# Editing an antibody Fv against a DUF3240 protein

The starting design was an antibody Fv set against a DUF3240 domain-containing protein from Piscirickettsiaceae, with its loops spread over the target's helices and the loops following them. Every structure and outcome here was computed, and none was measured at the bench.

Target sequence, possibly one domain of the protein: MNSMPIFEHCLFRLQFDSELYDNVTDALLSYPQRELTFVALPVQAHTYPLESITEQVSGYKSKTLLEVTVHCNEARAIYQHLRGLLPNAALQLQLMPLLQPDWL

Starting design: VH: QVQLQQSGPEDVKPGASVKISCKASGYESKKKTWFWNWVKQSPGKGLEWLAHIFGGTDTNYNPSLKSRATLTVDKSSSTVYLELRSLTSEDSSVYYCARARVKRGMLGTKYWGQGTTVTVSS VL: DIVMTQTPSSLPVSLGDQASISCRSSQSLLDEYVINYIEWYLQKPGQSPKLLIYKVSERFSGVPDRFSGSGSGTDFTLKISRVEAEDLGIYYCFQFLILGRTFGAGTKLELK

Computed backbone of the complex, before any changes:
Amino acid sequence: MNSMPIFEHCLFRLQFDSELYDNVTDALLSYPQRELTFVALPVQAHTYPLESITEQVSGYKSKTLLEVTVHCNEARAIYQHLRGLLPNAALQLQLMPLLQPDWL
Amino acid sequence: QVQLQQSGPEDVKPGASVKISCKASGYESKKKTWFWNWVKQSPGKGLEWLAHIFGGTDTNYNPSLKSRATLTVDKSSSTVYLELRSLTSEDSSVYYCARARVKRGMLGTKYWGQGTTVTVSS
Amino acid sequence: DIVMTQTPSSLPVSLGDQASISCRSSQSLLDEYVINYIEWYLQKPGQSPKLLIYKVSERFSGVPDRFSGSGSGTDFTLKISRVEAEDLGIYYCFQFLILGRTFGAGTKLELK
């Protein structure tokens, strides 16, 4: 327990179907503790099964990768806020600790 | 500001369906604020949350509805609908729509409709 | 489901009294990282509910400063420092969490 490193900042990364973009960004903007800023990238996800005709023709799913730099201790609160508003959204979260180089 | 206007009272028989509308108007009604909630108040009882719809598409229902409810949104008219099916006398209540403004750093159910009375009688 | 237990069910007061209304959740609304979304509503006879307090302690716009909210974990309180006639009605607490949304049963604030 006490052997785990404590990091100040984390990369909060969400991956979700691009059709959810407006819902996910609206939910993030409604976060009540502070204004969140983020970047979003359209990505081609090569995952199976491919379910729609469009996906079967293209060979990939159209997804969005969205990233927020957060305090690591806030990440669960942000995620729970999203789940409370979007219980049916398939959101994949990766939380990655960030190193702060001492020369920055 | 936003005003919410609900459809009028409904007198129906057991087993019927009802579809209640709630229309938003005013300056902010056209903004991207898609967090709609429905709340029930039975006679002599308190408030019960029934359902929400976020972004016009993501719905969550109180399990007490037992899959008898459907929320839909008409974005062009800023109107949300609650359909209740297979009504019983226990569904006789006042139904409120309520809307939270989706805004930077703000969440809270700011706007309430006037309520719609549904009476289910045999 | 989380049950919100509101006490008292009825609170008779004289104008000018301090009033205190309690709301207790059936399970902790905190772990180390969970934000409590506790709201308080007032419903006057024949009217729709109106938001008073959100995020446990934040007064909604236009709500007089005689209203204050506090609490954490399982225990939450709404206080009215000096009751006025316009404050009479039924008060509801409301929790808004990932697992569900629940009102308390209500507290009727009424004249003695």

Numbering runs sequentially along each chain, not by an antibody scheme. Binder residues carry VH or VL, and all others belong to the target.

In CDR-H2, VH F54 lay across N23, D26, A27, L85 and L86, while VH H52 and VH D58 hydrogen-bonded to the stretch from L85 to A89. CDR-H3 reached L29 and formed a salt bridge from VH R104 to E35. CDR-L1 met the Y31–Q33 loop along with N73, R76 and H81. Each mutant was compared with the parent, meaning the leading design at that point.

## Mutant 1: VH F54M and VH D58I

Methionine replaced the VH F54 ring, which bridged the N23–A27 helix and L85 and L86. Isoleucine replaced VH D58, which touched L86 and hydrogen-bonded to N88 and the A89 backbone.

Predicted binding was sharply reduced, and the binder could not be placed reliably. Losing a broad aromatic face and a hydrogen-bond acceptor together may have left CDR-H2 without an anchor.

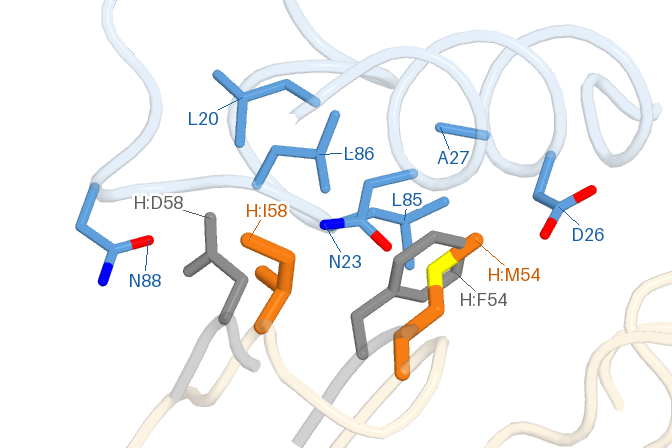
VH F54M and VH D58I near N23, D26, L85, L86 and N88, with old side chains gray, new ones orange and target residues blue. Throughout, dashed lines are the polar contacts of just the one model drawn; some don't hold up in repeat predictions, and the text doesn't count them.

## Mutant 2: VH G55K

VH G55, which only grazed N23, became lysine.

The modelled interaction got much weaker. The lysine did meet N23 and form a salt bridge with D26, and VH D58 picked up P87, but VL F96 lost L85. An attractive charge pair apparently could not pay for disturbing this part of the loop.

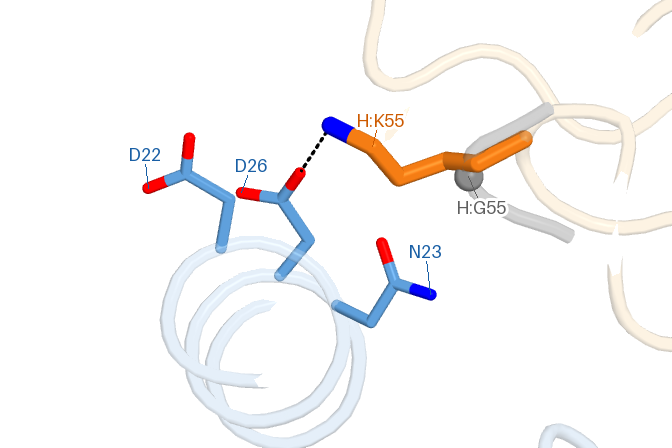
VH G55K with target residues D22, N23 and D26.

## Mutant 3: VH G55A

The same glycine beside N23 received just a methyl group.

This mutant came out far behind in the prediction. Alanine rested against N23, while VH H52 lost its packing with L85. Since even so small an addition was costly, the loop may need a backbone conformation that glycine adopts most easily.

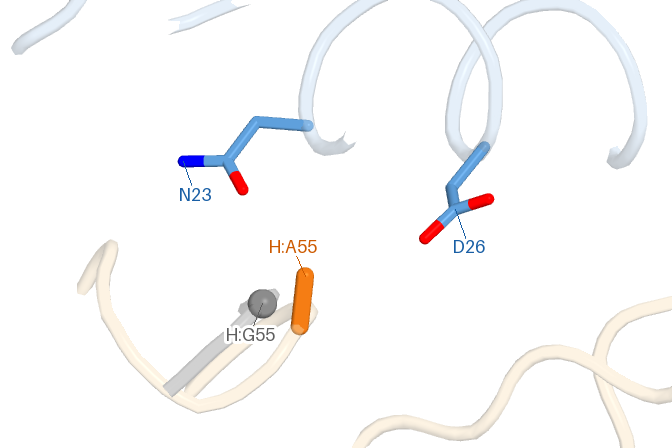
VH G55A beside N23 and D26.

## Mutant 4: VH F54H

Histidine took the place of VH F54, putting a smaller, polar ring where phenylalanine had covered N23, D26, A27, L85 and L86.

The edit was predicted to be strongly deleterious, and no dependable pose emerged. Aromaticity alone seemed insufficient, probably because A27, L85 and L86 offer a greasy surface that suits a hydrocarbon ring.

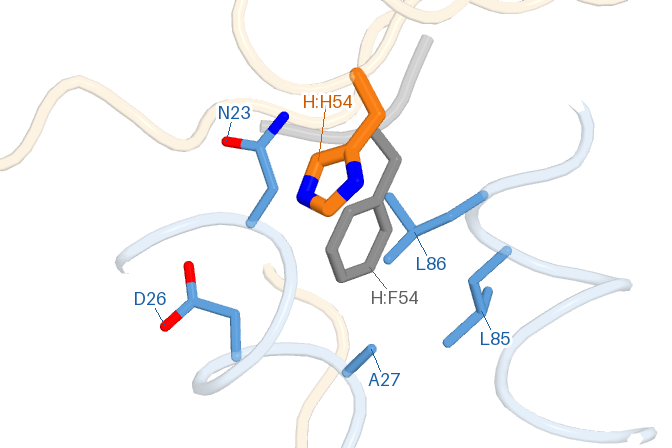
VH F54H among N23, D26, A27, L85 and L86.

## Mutant 5: VH F54L and VL Y33H

Leucine replaced VH F54 on that same patch, and histidine replaced VL Y33, which leaned on N73.

The pair was computed to be highly unfavorable. Leucine kept A27, L85 and L86 but no longer reached N23 or D26. The histidine touched H71, N73 and E74, and VL R101 lost its hydrogen bond to the G84 backbone. The edits were not separated, but the result fitted a need for phenylalanine's breadth as well as its hydrophobicity.

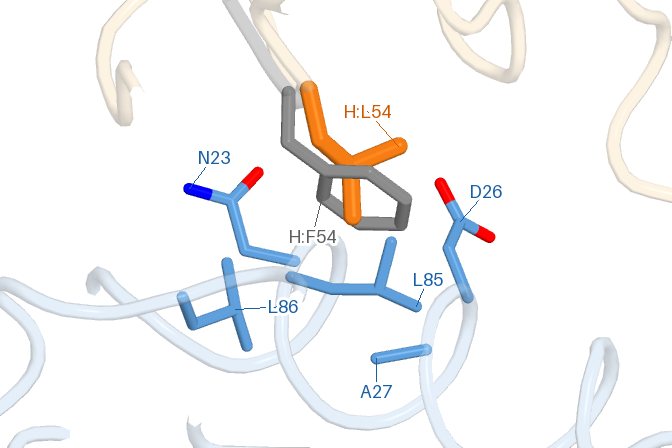
VH F54L with N23, D26, A27, L85 and L86.

## Mutant 6: VH D58H and VL I35S

VH D58, the partner of N88 and A89, became histidine. VL I35, which lay against Y31 and Q33, became serine.

Predicted binding was reduced. Histidine kept L86 but hydrogen-bonded to N23 instead of N88, and the bonds from VH T57 to N23 and VH T59 to N88 disappeared. Serine only brushed Q33. Either the broken network or the smaller VL side chain could have been responsible.

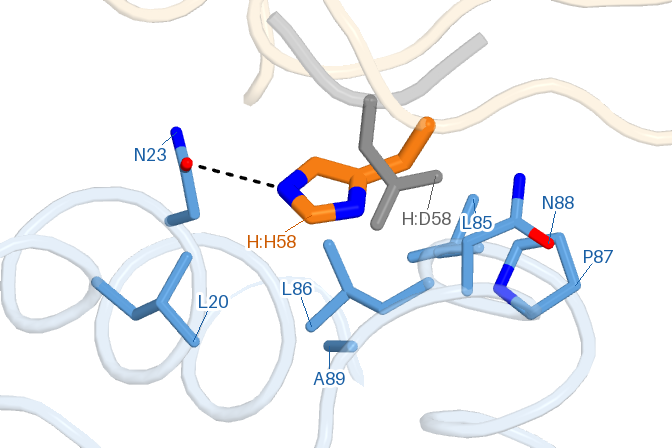
VH D58H near N23 and the L85–A89 stretch.

## Mutant 7: VH D58N and VL I35F

Here VH D58 kept its shape but lost its charge next to N88, while VL I35 was enlarged to phenylalanine beside Y31 and Q33.

The mutant fell behind the parent in the prediction. Asparagine retained only L86, phenylalanine only Q33, and VH T57 again let go of N23. A carboxylate accepts hydrogen bonds through both oxygens, which an amide may have been unable to imitate here, though the VL edit could also have contributed.

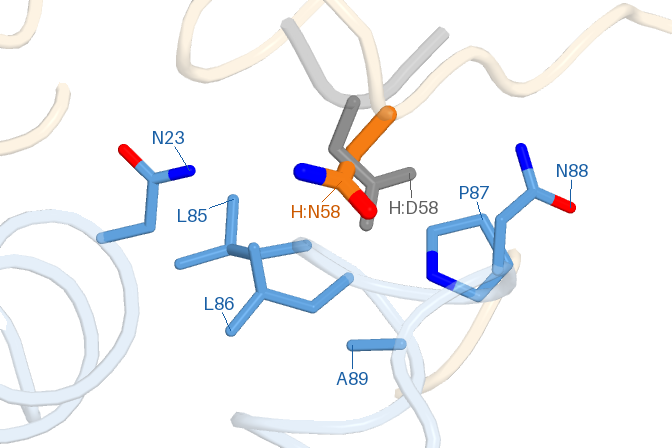
VH D58N with N23, L86, N88 and A89.

## Mutant 8: VH H52Y and VH G55V

Tyrosine replaced VH H52, which touched L85 and hydrogen-bonded to its backbone. Valine replaced VH G55 near N23.

The modelled interaction became far weaker, with no trustworthy placement of the binder. Given the earlier results at that glycine, a branched side chain might have been enough to cause this, so little could be concluded about the tyrosine.

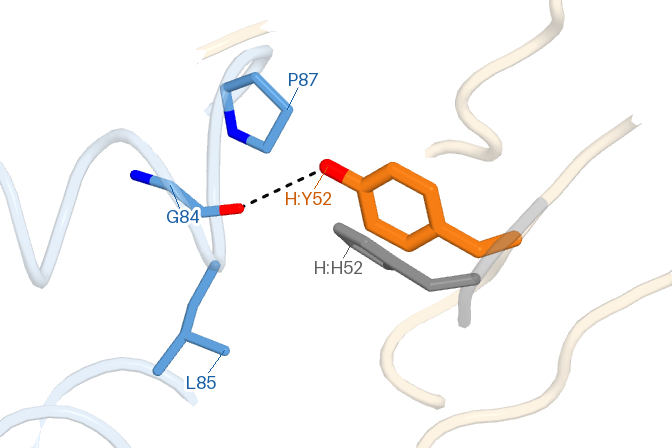
VH H52Y next to G84, L85 and P87.

## Mutant 9: VH G55R and VL Y33Q

VH G55, at the edge of N23, became arginine, and the VL Y33 ring on N73 gave way to glutamine.

Together they were predicted to be severely deleterious. The pose was too uncertain to read contacts from. Losing the glycine was again a plausible cause, leaving the glutamine's own effect unknown.

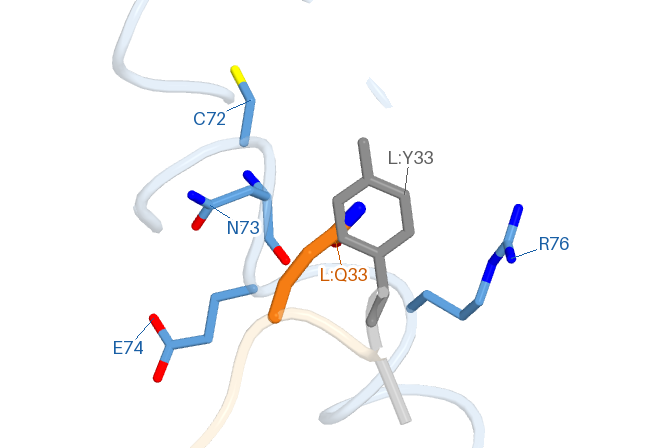
VL Y33Q near C72, N73, E74 and R76.

## Mutant 10: VL Y37W

VL Y37 rested on P32 and hydrogen-bonded to H81, and it was exchanged for tryptophan.

Predicted binding was essentially unchanged. Tryptophan kept P32 and gave up the H81 bond, while VH R104 gained L29 and VH L107 gained L85. The added packing may have offset the loss, or that bond may have been worth little.

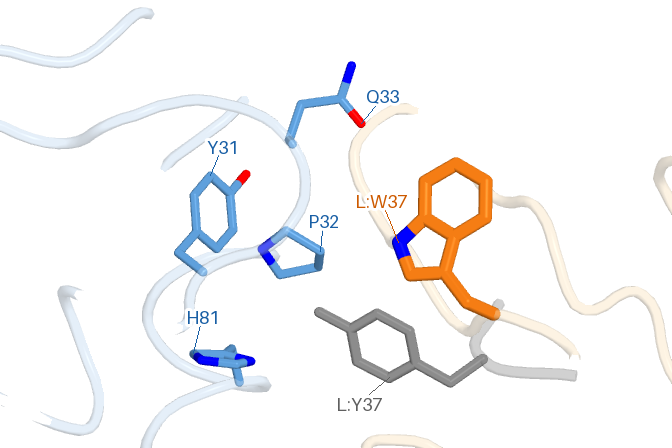
VL Y37W with Y31, P32, Q33 and H81.

## Mutant 11: VL V34F and VL Y37S

VL V34, which had no persistent target contact, became phenylalanine. VL Y37, the partner of P32 and H81, shrank to serine.

The combination was predicted to be about neutral. Serine lost hold of the target, whereas phenylalanine settled against A77 and Q80 on the helix. One aromatic contact may have substituted for another, suggesting some freedom in how CDR-L1 engaged. The parent remained the starting design.

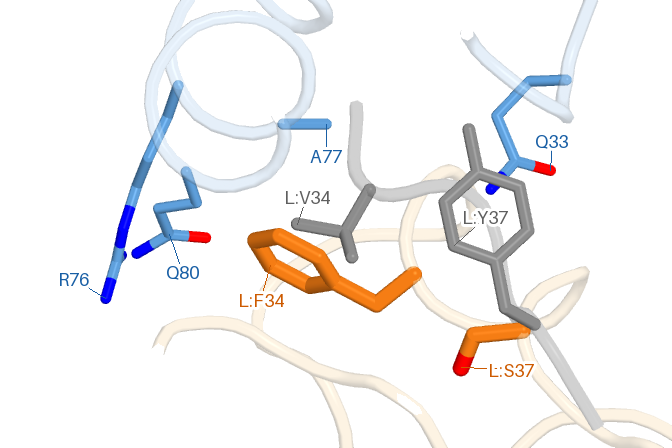
VL V34F and VL Y37S with Q33, R76, A77 and Q80, the old binder overlaid on the new pose.

## Mutant 12: VH D58W and VL D31Y

Both edits swapped an aspartate for an aromatic residue: VH D58 at N88 and A89, and VL D31, which formed a salt bridge with R76.

The modelled interaction got weaker. Tryptophan spread over L20, N23, L86, P87 and A89 and hydrogen-bonded to N23, but missed N88. VH H52 shifted from L85 to the G84 backbone, and VH T57 lost N23. The tyrosine only skimmed R76 and Q80, with VL E32 taking over the salt bridge. The wider coverage seemed not to compensate for the displaced CDR-H2 contacts.

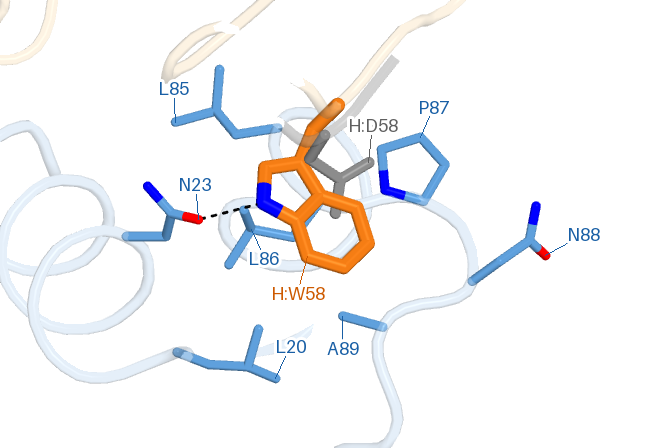
VH D58W among L20, N23 and the L85–A89 stretch.

## Mutant 13: VH G105N

In CDR-H3, VH G105 made a backbone-to-backbone hydrogen bond with L29. It was changed to asparagine.

This mutant came out ahead in the prediction and became the parent. The L29 bond survived, and the new residue also hydrogen-bonded to the backbone of Y31 and R34. VH L107 gained L85, and VL I35 gained H81. A short amide is well suited to exposed backbone groups in a loop, which probably explained the gain.

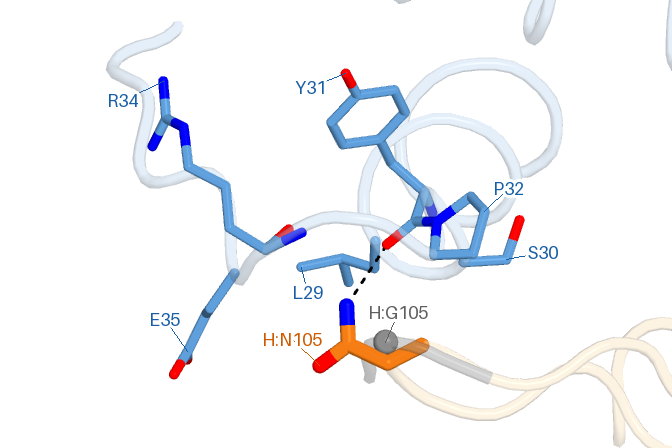
VH G105N beside L29, Y31, P32 and R34.

## Mutant 14: VH G55K and VH K103G

On the new parent, VH G55 near N23 became lysine, and VH K103, in only glancing contact with L29 and S30, became glycine.

Predicted binding dropped steeply. The new lysine paired with D26, and the new glycine stayed marginal. VH M106 gained L85, but VH T33 lost D26, VH H52 lost its L85 packing, and VH N105 lost its L29 bond. The pattern resembled the earlier VH G55 edits, so VH K103G could not be judged separately.

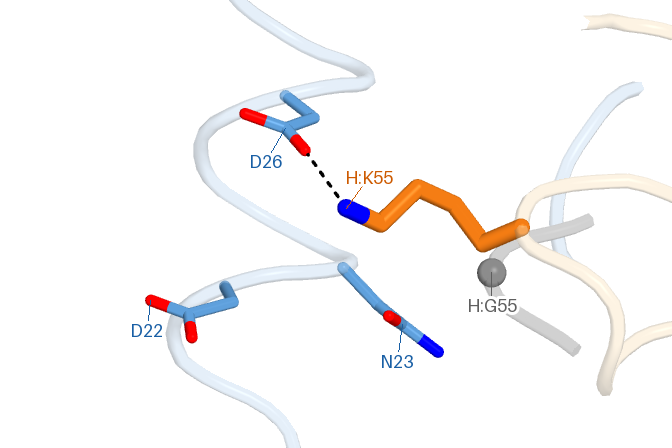
VH G55K with D22, N23 and D26.

## Mutant 15: VH G55K and VL E32D

Lysine at VH G55, beside N23, was combined with shortening VL E32, which had no lasting target contact.

These edits were computed to be very unfavorable. The D26 salt bridge formed, and the new aspartate stayed clear of the target. VL D31 lost R76, while VL I35 traded Y31 and H81 for a backbone hydrogen bond to Q33. The lysine was the likelier cause, given its earlier showing alone.

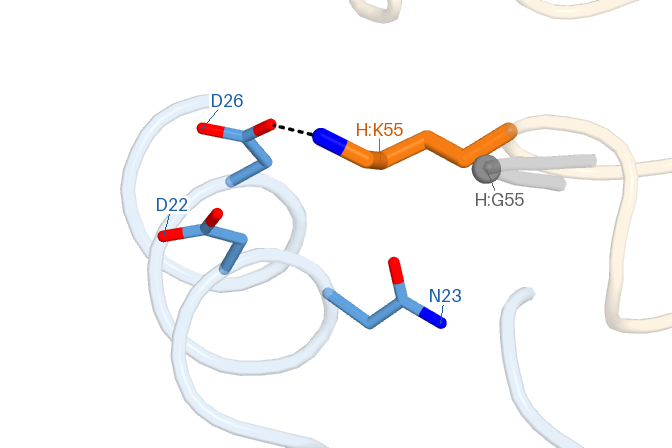
VH G55K near D22, N23 and D26.

## Mutant 16: VH G55K

The glycine that grazed N23 was changed to lysine on its own, now with VH N105 present.

The mutant finished far behind the parent in the prediction. Despite the D26 salt bridge, VH H52 and VH L107 lost their packing with L85, and VH N105 lost its bond to R34. This isolated the lysine's cost on the new parent and suggested that the disturbance spread into CDR-H3.

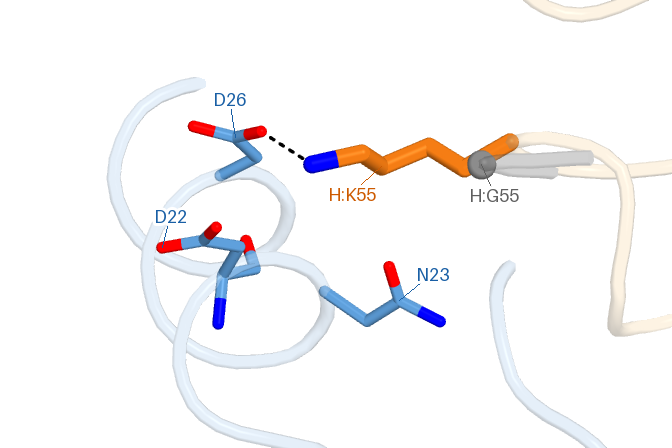
VH G55K alongside D22, N23 and D26.

## Mutant 17: VH D58F and VL Y33G

Phenylalanine replaced VH D58 at N88 and A89. Glycine replaced VL Y33, which in this parent touched N73 and E74.

The pair was predicted to be deleterious. Phenylalanine covered L20, N23, L86 and A89 without the aspartate's hydrogen bonds, and glycine made no lasting contact. As in the tryptophan mutant, VH H52 lost L85 and VH T57 lost N23, hinting that a bulky ring here unsettled its neighbors.

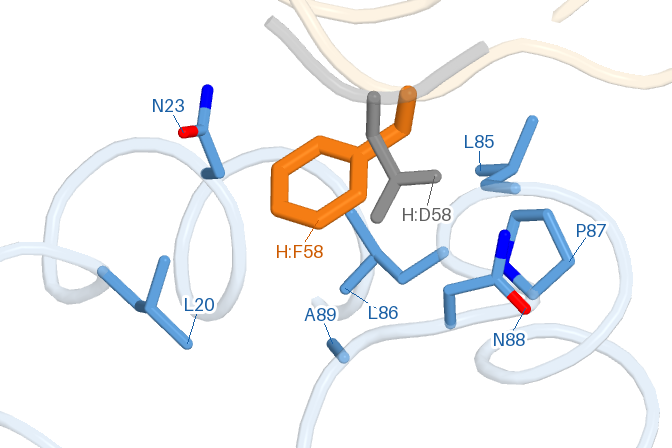
VH D58F with L20, N23, L86, N88 and A89.

## Mutant 18: VL I35L and VL R101Y

VL I35, by now against Y31, P32, Q33 and H81, became leucine. VL R101, only just reaching G84 and L85, became tyrosine.

Predicted binding was improved, and both edits were kept. Yet leucine had no regular target contact, and tyrosine merely brushed G84. VL N36 now met P32 and hydrogen-bonded to Q33, and VL Y33 gained A77. Meanwhile, VH N105 lost its bonds to Y31 and R34, and VL D31 lost R76. CDR-L1 may have reseated, but the contacts did not clearly explain the gain, and neither edit could be credited alone.

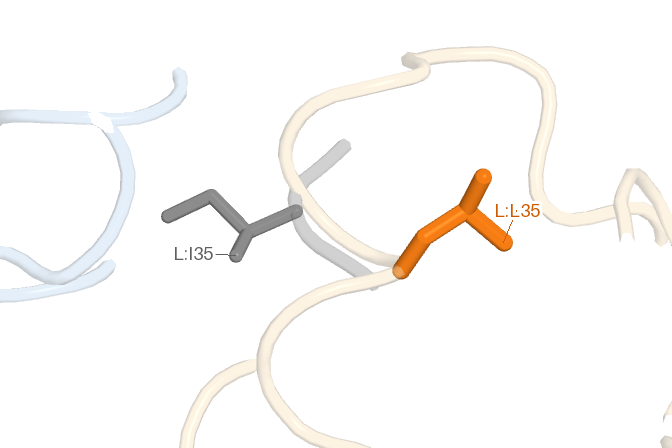
VL I35L with the old binder overlaid on the new pose and no target residue near enough to draw.

## The final design

The best design overall carried VH G105N, VL I35L and VL R101Y. It came out far ahead of the start in the prediction, with moderate confidence in its modelled interface.

Final design: VH: QVQLQQSGPEDVKPGASVKISCKASGYESKKKTWFWNWVKQSPGKGLEWLAHIFGGTDTNYNPSLKSRATLTVDKSSSTVYLELRSLTSEDSSVYYCARARVKRNMLGTKYWGQGTTVTVSS VL: DIVMTQTPSSLPVSLGDQASISCRSSQSLLDEYVLNYIEWYLQKPGQSPKLLIYKVSERFSGVPDRFSGSGSGTDFTLKISRVEAEDLGIYYCFQFLILGYTFGAGTKLELK

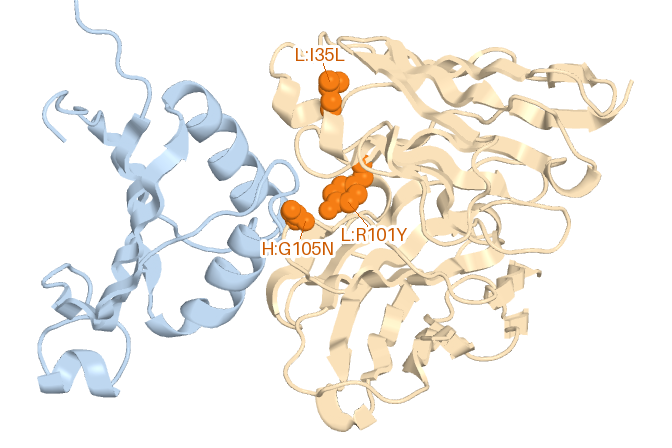
The whole final complex, with the target pale blue, the binder pale orange and side chains that differ from the start as orange spheres.

## What this target wants from a binder

The predictions favored an intact CDR-H2: phenylalanine at VH F54 across A27, L85 and L86, and no side chain at VH G55. They also favored keeping the carboxylate of VH D58 at N88, although it was only ever changed alongside other edits. L85 was a hydrophobic hub, met in the final model by VH F35, VH H52, VH F54, VH L107 and VL L97.

At the target's Y31–E35 loop, asparagine at VH 105 was favored over glycine, though it ended up resting against P32 without its earlier hydrogen bonds. The VH R104 salt bridge to E35 persisted but was never tested. CDR-L1 looked more adaptable, with VL N36 and VL Y37 holding P32 in the end, and VL L35 and VL Y101 favored as a pair.

The predictions argued against reaching for D26 from VH 55, replacing the VH F54 ring, or trading the N88 hydrogen bonds for bulk. New contacts at an edited residue were a poor guide whenever the surrounding ones gave way.